Minibinder design against a Micromonospora DUF600 family protein

Target, a DUF600 family protein from Micromonospora: MRGAVVPDGRDSDIITRIGQILLSVLPDNAETIIANGETDVDYANASLELRGPDGKAFYFSWDDNPDEAVDEITDLLIDLRQVMIDDGGDPWYGFTMAVQRDGAFEVDFSYEPPAD

Starting minibinder: MAEYAEERARRQLERHGIRIEEIRLVEEDEEEGIYIFHVLAEDGERYAVEVPVREGPEGRPPARSIQIFPDPDFPR

The two are predicted to dock like this:
Amino acid sequence: MRGAVVPDGRDSDIITRIGQILLSVLPDNAETIIANGETDVDYANASLELRGPDGKAFYFSWDDNPDEAVDEITDLLIDLRQVMIDDGGDPWYGFTMAVQRDGAFEVDFSYEPPAD
Amino acid sequence: MAEYAEERARRQLERHGIRIEEIRLVEEDEEEGIYIFHVLAEDGERYAVEVPVREGPEGRPPARSIQIFPDPDFPR
């Protein structure tokens, strides 16, 4: 009989998939793409931000916004949150992932529940 | 639903570091579940934020894709 807890790469696999999606929509005029997510028990939303070589934030135009990619990211955020909770982690309510063109990335979680 | 949509927009603007001076609802389509806000930031930048609170197929939660656009034509 195997043990009850198996540390594995499920959360890492999900994070990698989110990063792949972000790289797939990173336009040529940006060096970094940032996903900001908000989550709750059965909910996630996400919004994207771009940064050029000068570090200034800019955003997709209406016609270029990658809606399908964002929808997939929100589904993945719900899965990630549940996987981390199932592994014994505390629930988190905020997610930030910044991905650079070379594939370097940072992920931050916020455990503070939404105010009011 | 307009208060819910505005709250979602405010939270995403905050996550992006955009400090709000004024936010107003400029388009409301309750049938389609789409809300658009015009935003004046404290640094003078102007944005539009689209919050689609419509549900997809039965059981999908609302407000999954929140879009922020530059909006230099925002009327004063």

Nothing was measured in the laboratory; all structures and effects on binding were predicted by a model.

1. The first mutant combined E7R, H16M and F69E. On the binder's helix, Glu7 had grazed target Asp116 and His16 had hydrogen-bonded to target Ser47 and Glu49. Phe69, on its fourth strand, had rested against target Ser61 and Trp62. Predicted affinity was far lower, and the starting design remained the running best. No reliable complex emerged. Losing the histidine's hydrogen bonds or the aromatic packing could each have contributed.

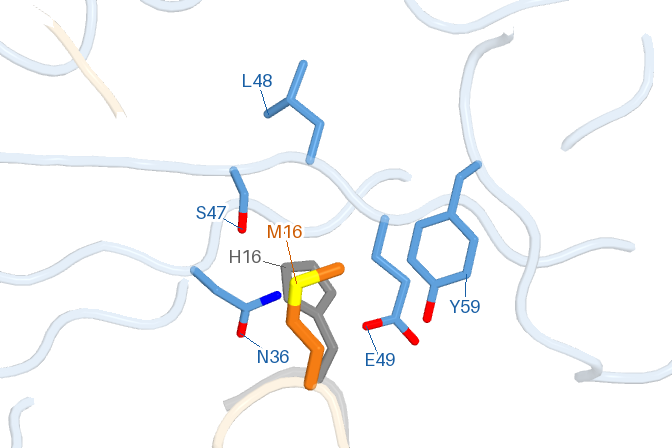
H16M beside target Ser47, Glu49 and Tyr59, with the old side chain gray, the new one orange and target residues blue. The close-ups each come from a single predicted structure, whose polar contacts are dashed; the text goes by what most predictions agree on, which may be fewer bonds.

2. R11E and P61I replaced a helix arginine that had formed a salt bridge with target Glu38 and a loop proline that had brushed target Asp42 and Tyr43. The mutant was inferior by the score and was dropped. The model could not place it with confidence, perhaps because the charge reversal turned attraction to Glu38 into repulsion.

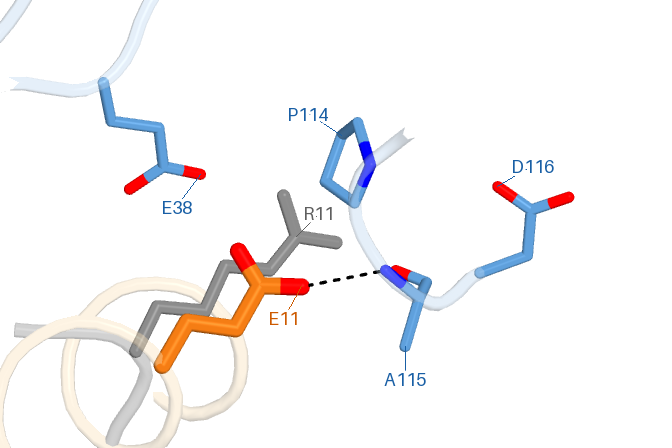
R11E with target Glu38, Pro114, Ala115 and Asp116.

3. R15L changed a helix residue lying against target Asn36 and Gly37, and I66T changed a strand residue that touched target Asn45 and paired with the Ala46 backbone. Predicted affinity was about the same, and neither substitution was kept. Binder Leu15 still reached Asn36, while Thr66 preserved the pairing and hydrogen-bonded to Asn45, apparently an even exchange of packing for polar contact.

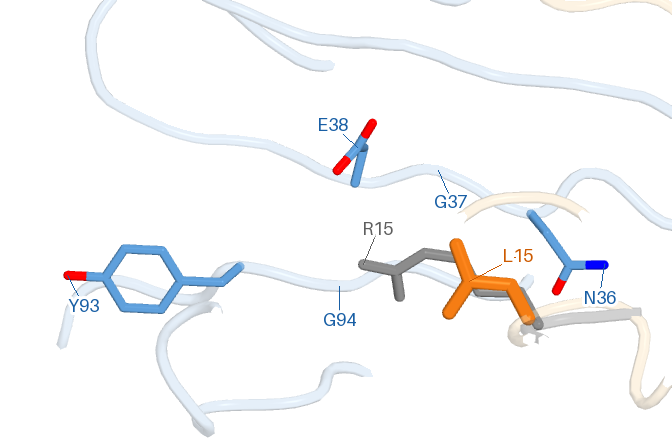
R15L near target Asn36, Gly37 and Glu38.

4. I36A and I68R altered strand isoleucines that had leaned on target Trp62 and Tyr59, respectively. The predicted loss was large, so the starting design stood. There was no dependable pose to inspect, but shrinking one side chain and charging the other probably removed nonpolar cover from those aromatic rings.

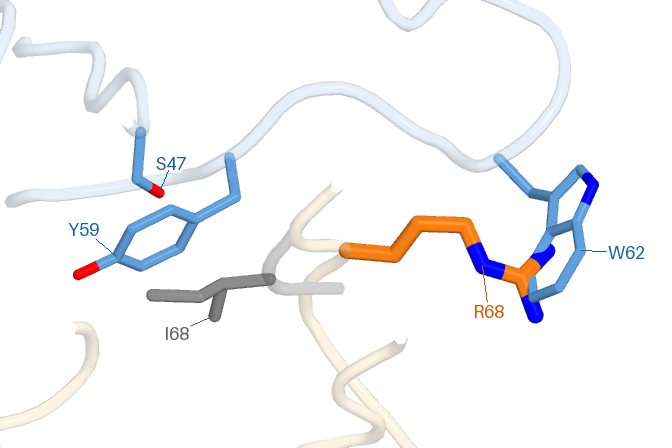
I68R, laid onto the earlier design's pose, with target Ser47, Tyr59 and Trp62.

5. R64F and F69R exchanged residue types along the binder's fourth strand. Arg64 had paired with the target's Ala46 backbone and reached its Thr74 and Asp75, while Phe69 had touched target Ser61 and Trp62. Predicted affinity was higher, and this mutant became the running best. Phe64 lay against target Asn45 and extended the backbone pairing to Ala44. Arg69 kept contact with Trp62, hydrogen-bonded to the target backbone at Ser61 and Asp64, and formed a salt bridge with Asp67. Longer strand pairing and a well-placed charge may both have helped.

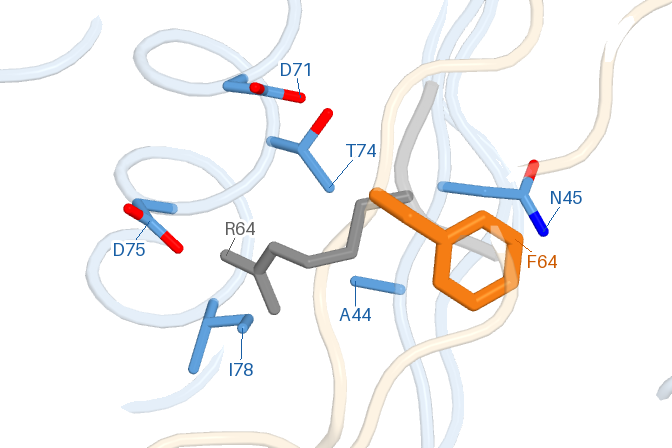
R64F among target Ala44, Asn45, Thr74 and Asp75.

6. F64Y, Q67W and P70I fell on the same strand. Phe64 had contacted target Ala44 through Ala46, Gln67 had hydrogen-bonded to target Asp67, and the Pro70 backbone had bonded to target Trp62. By the model, this mutant was less likely to bind, and it was set aside. Its placement was uncertain. Added bulk might have crowded the strand, though no contacts were available to confirm that.

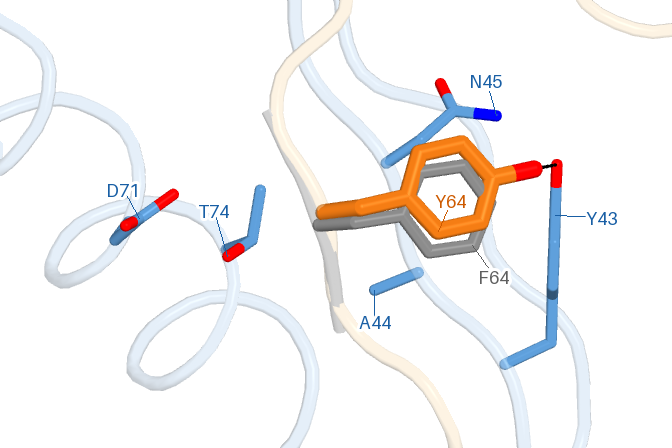
F64Y with target Tyr43, Asn45, Asp71 and Thr74.

7. P52R, P62T and Q67I came together. Pro52, on the binder's third strand, had made no lasting contact, Pro62 had touched target Tyr43 and paired with Ala44, and Gln67 had bonded to target Asp67. Superior by the score, the mutant became the running best. Arg52 formed salt bridges with target Asp67 and Asp71, Thr62 kept the backbone pairing, and Ile67 rested on Asp67. Positive charge beside the target's acidic helix was a plausible cause, although it was not tested alone.

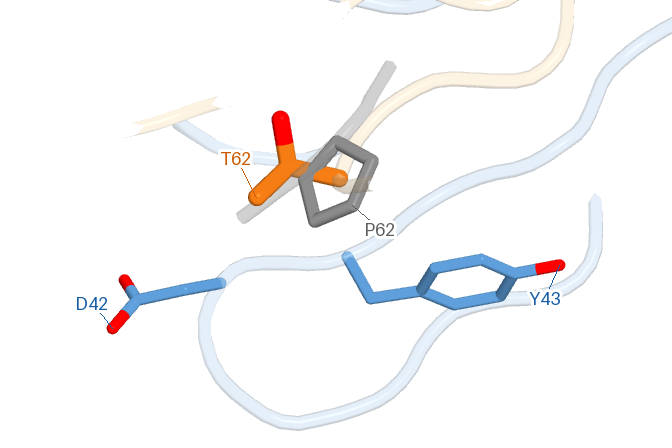
P62T beside target Asp42 and Tyr43.

8. R15A, H16Q and R69P replaced polar side chains. Binder Arg15 had formed a salt bridge with target Glu38, His16 had hydrogen-bonded to target Ser47 and Glu49, and Arg69 had engaged target Asp67 and the preceding loop. The result was a predicted loss, leaving the running best unchanged. The binder shifted, with Ala15 out of steady contact, Gln16 only touching Glu49 and Pro69 meeting target Tyr59. The lost salt bridges and hydrogen bonds probably outweighed the contacts gained elsewhere.

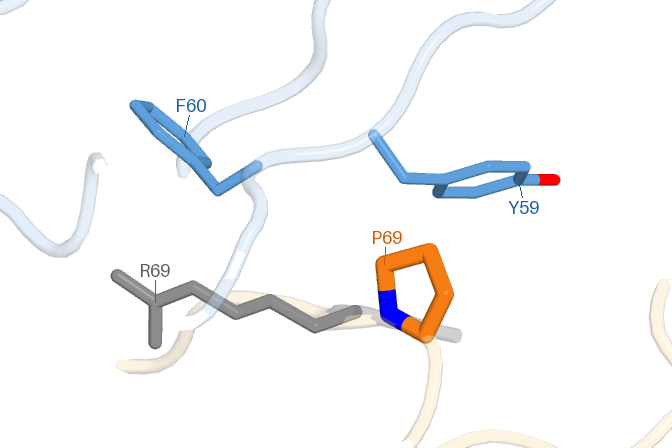
R69P with target Tyr59 and Phe60, the old binder laid onto the new pose.

9. T62I and F64K acted where the binder's strand met the target's. Thr62 had paired with target Ala44, and Phe64 with Ala44 and Ala46 while covering Tyr43 and Asn45. Predicted affinity was lower, and the pair was discarded. Ile62 touched Tyr43 and Lys64 reached target Thr74 and Asp75, but both positions lost their backbone pairing. The new salt bridge to Asp75 seemed insufficient compensation.

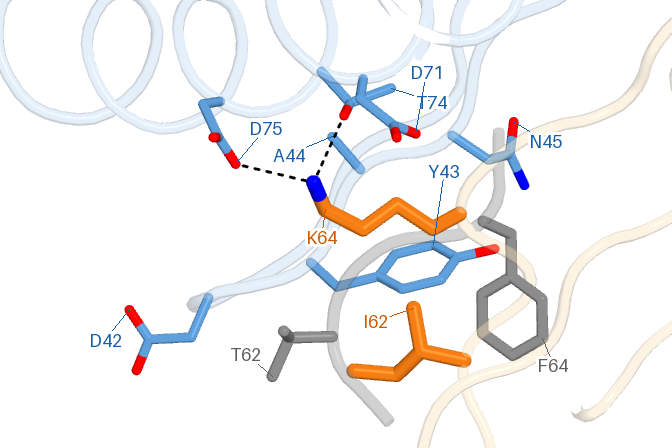
F64K and T62I with target Tyr43, Ala44, Asn45, Thr74 and Asp75.

10. T62F and P72I replaced the threonine paired with target Ala44 and a loop proline that had no stable partner on the target. The mutant was far inferior by the score and was not retained. Phe62 lay against target Tyr43 and Ala44 without the backbone bond, Ile72 reached target Trp62, and binder Arg52 lost its packing against Asp67. Disturbed strand pairing may have contributed, but the contacts did not explain the size of the loss.

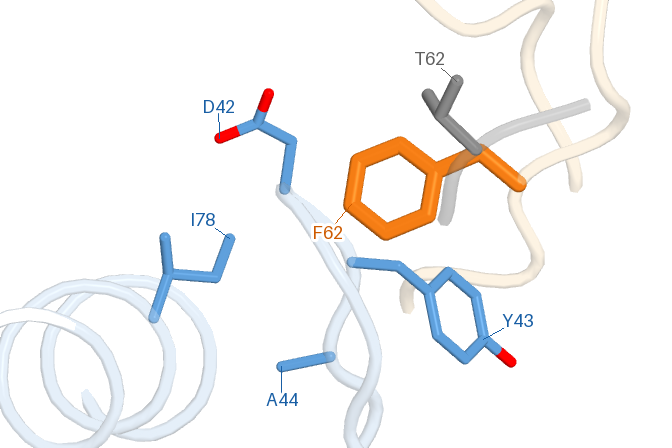
T62F with target Asp42, Tyr43, Ala44 and Ile78, the old binder laid onto the new pose.

11. R15D and P70F changed the arginine bridged to target Glu38 and the proline that had touched target Tyr59 and bonded to Trp62. The model rated this mutant less likely to bind, so the running best stayed. The binder moved, and neither new residue held a contact. Repulsion between Asp15 and Glu38 was a reasonable suspect, as was losing proline's restraint on the backbone.

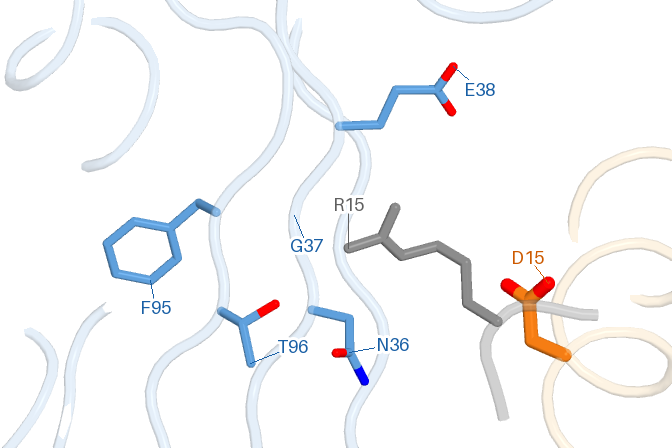
R15D near target Asn36, Gly37 and Glu38.

12. T62I returned with F64R, which restored the starting residue at position 64. As before, Thr62 and Phe64 had paired with the target strand, with the ring over Tyr43 and Asn45. A predicted loss followed, and neither substitution was adopted. Arg64 kept the bond to target Ala46 and formed salt bridges with Asp71 and Asp75, but neither position paired with Ala44. As with lysine, added charge apparently could not offset lost pairing, although Ile62 was present in both mutants and may have been responsible.

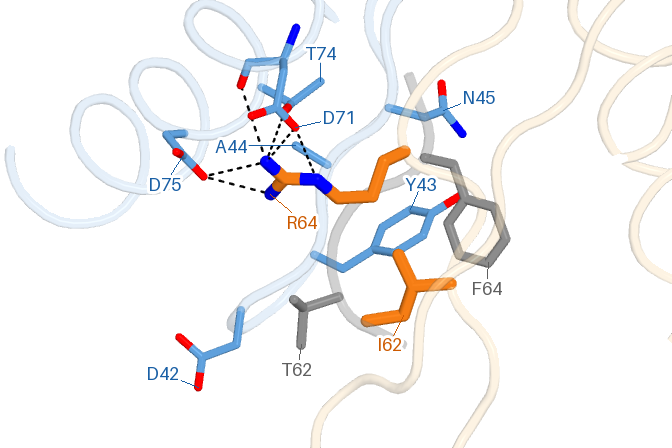
F64R and T62I with target Tyr43, Ala44, Asp71 and Asp75.

13. Q12H and I18F lay in the binder's helix and the following loop. Gln12 had hydrogen-bonded to target Asn45, Ser47 and the Asn36 backbone, and Ile18 had touched target Tyr59. Predicted affinity was far higher, making this the running best. His12 kept the bonds to Asn45 and Ser47 and added one to target Glu38, while Phe18 stayed against Tyr59. Binder His16 also bonded to Glu38, giving up its bond to Ser47, as Arg11 left Glu38. Binder Arg60 gained a salt bridge with target Asp79. The reorganized polar network and ring-to-ring packing were both credible causes.

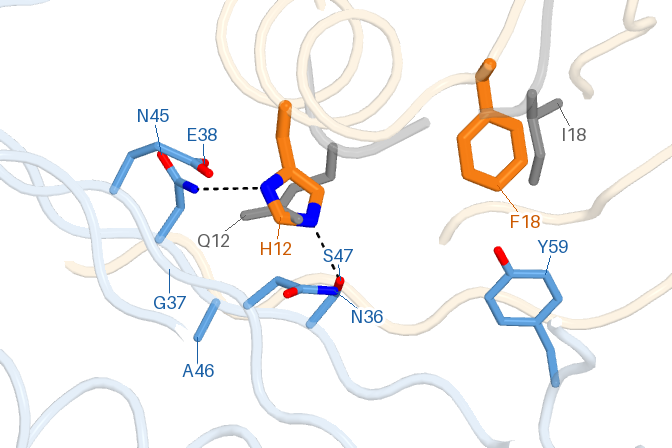
Q12H and I18F with target Asn36, Glu38, Asn45, Ser47 and Tyr59.

14. T62I was next combined with I68D. Thr62 had by then paired with both Asp42 and Ala44 of the target, and Ile68 had rested on target Tyr59. By the model, the mutant was much less likely to bind, and it was dropped. No trustworthy pose was found. A carboxylate was probably a poor partner for an aromatic ring on an acidic target, and Ile62 may again have disrupted the pairing.

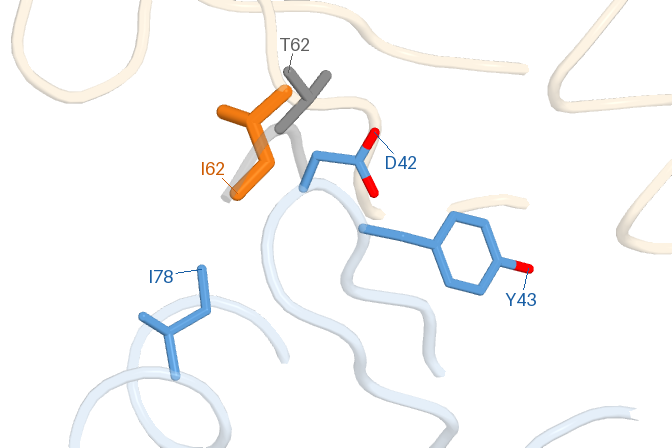
T62I beside target Asp42, Tyr43 and Ile78.

15. R15H, R60K and F64I spanned helix, loop and strand. Arg15 had bridged to target Glu38, Arg60 had engaged target Asp75, Ile78 and Asp79, and Phe64 had covered target Tyr43 and Asn45. This mutant was inferior by the score, and the running best held. Ile64 preserved the packing and backbone pairing, but His15 touched Glu38 without a salt bridge and Lys60 merely grazed target Asp42. Binder His12 and His16 also lost their bonds to Glu38. The contacts pointed more toward the missing arginines than toward Ile64.

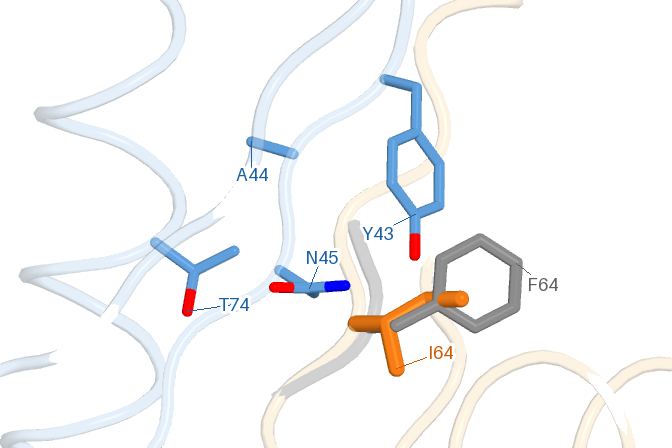
F64I with target Tyr43, Ala44, Asn45 and Thr74.

16. R8L and P70R replaced a helix arginine that had lain on target Tyr43 and hydrogen-bonded to Asn45, and the proline whose backbone had bonded to target Trp62. Predicted affinity was lower, and the substitutions were not kept. Leu8 scarcely reached the target, while Arg70 paired with the backbone of target Phe60. Binder His12 and His16 again lost their bonds to Glu38, suggesting that a loosened helix cost more than the new backbone bond supplied.

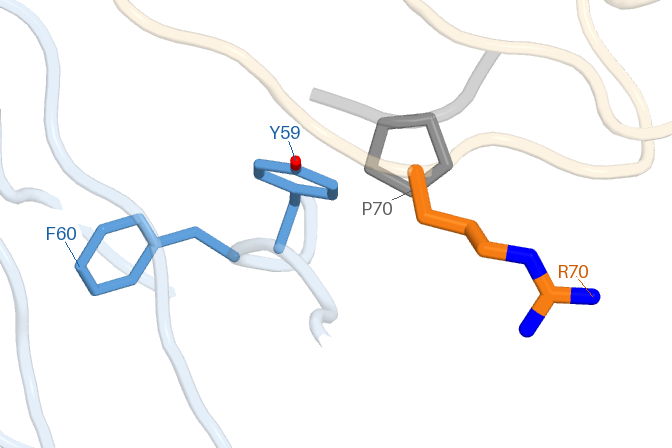
P70R beside target Tyr59 and Phe60.

The best design overall was mutant 13, far superior to the start by the score. It carried Q12H, I18F, P52R, P62T, R64F, Q67I and F69R.

Final sequence: MAEYAEERARRHLERHGFRIEEIRLVEEDEEEGIYIFHVLAEDGERYAVEVRVREGPEGRPTAFSIIIRPDPDFPR

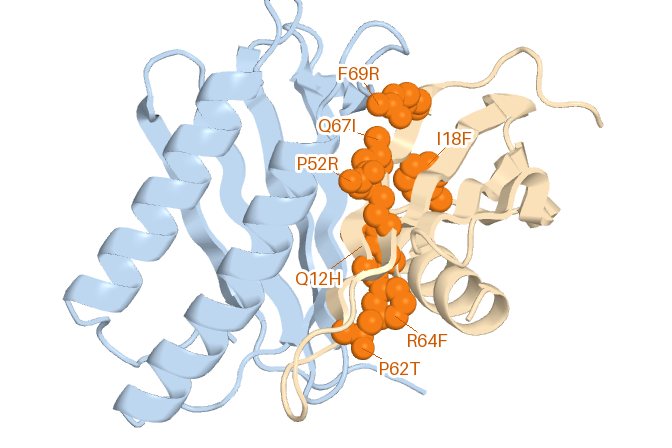
The whole final complex, with the target pale blue, the binder pale orange and side chains that differ from the start as orange spheres.

Because substitutions always came in groups, the preferences at single positions remained inferences. The predictions favored a binder strand paired through positions 62, 64 and 66 with target Asp42, Ala44 and Ala46. Threonine suited position 62, phenylalanine suited 64, and 66 appeared to accept isoleucine or threonine. They also favored nonpolar side chains at binder positions 18 and 68 against target Tyr59, and histidines at 12 and 16 to hydrogen-bond around target Glu38, Asn45 and Ser47. Binder arginines were favored at 15 for target Glu38, at 52, 60 and 69 for the acidic helix bearing Asp67, Asp71 and Asp79, and at 8 for Tyr43 and Asn45.

The predictions disfavored mutants with acidic residues at binder positions 11, 15, 68 or 69, with isoleucine or phenylalanine at 62, or with His16 or Pro70 replaced. They also went against a positive charge at 64, where salt bridges came without the backbone pairing to target Ala44.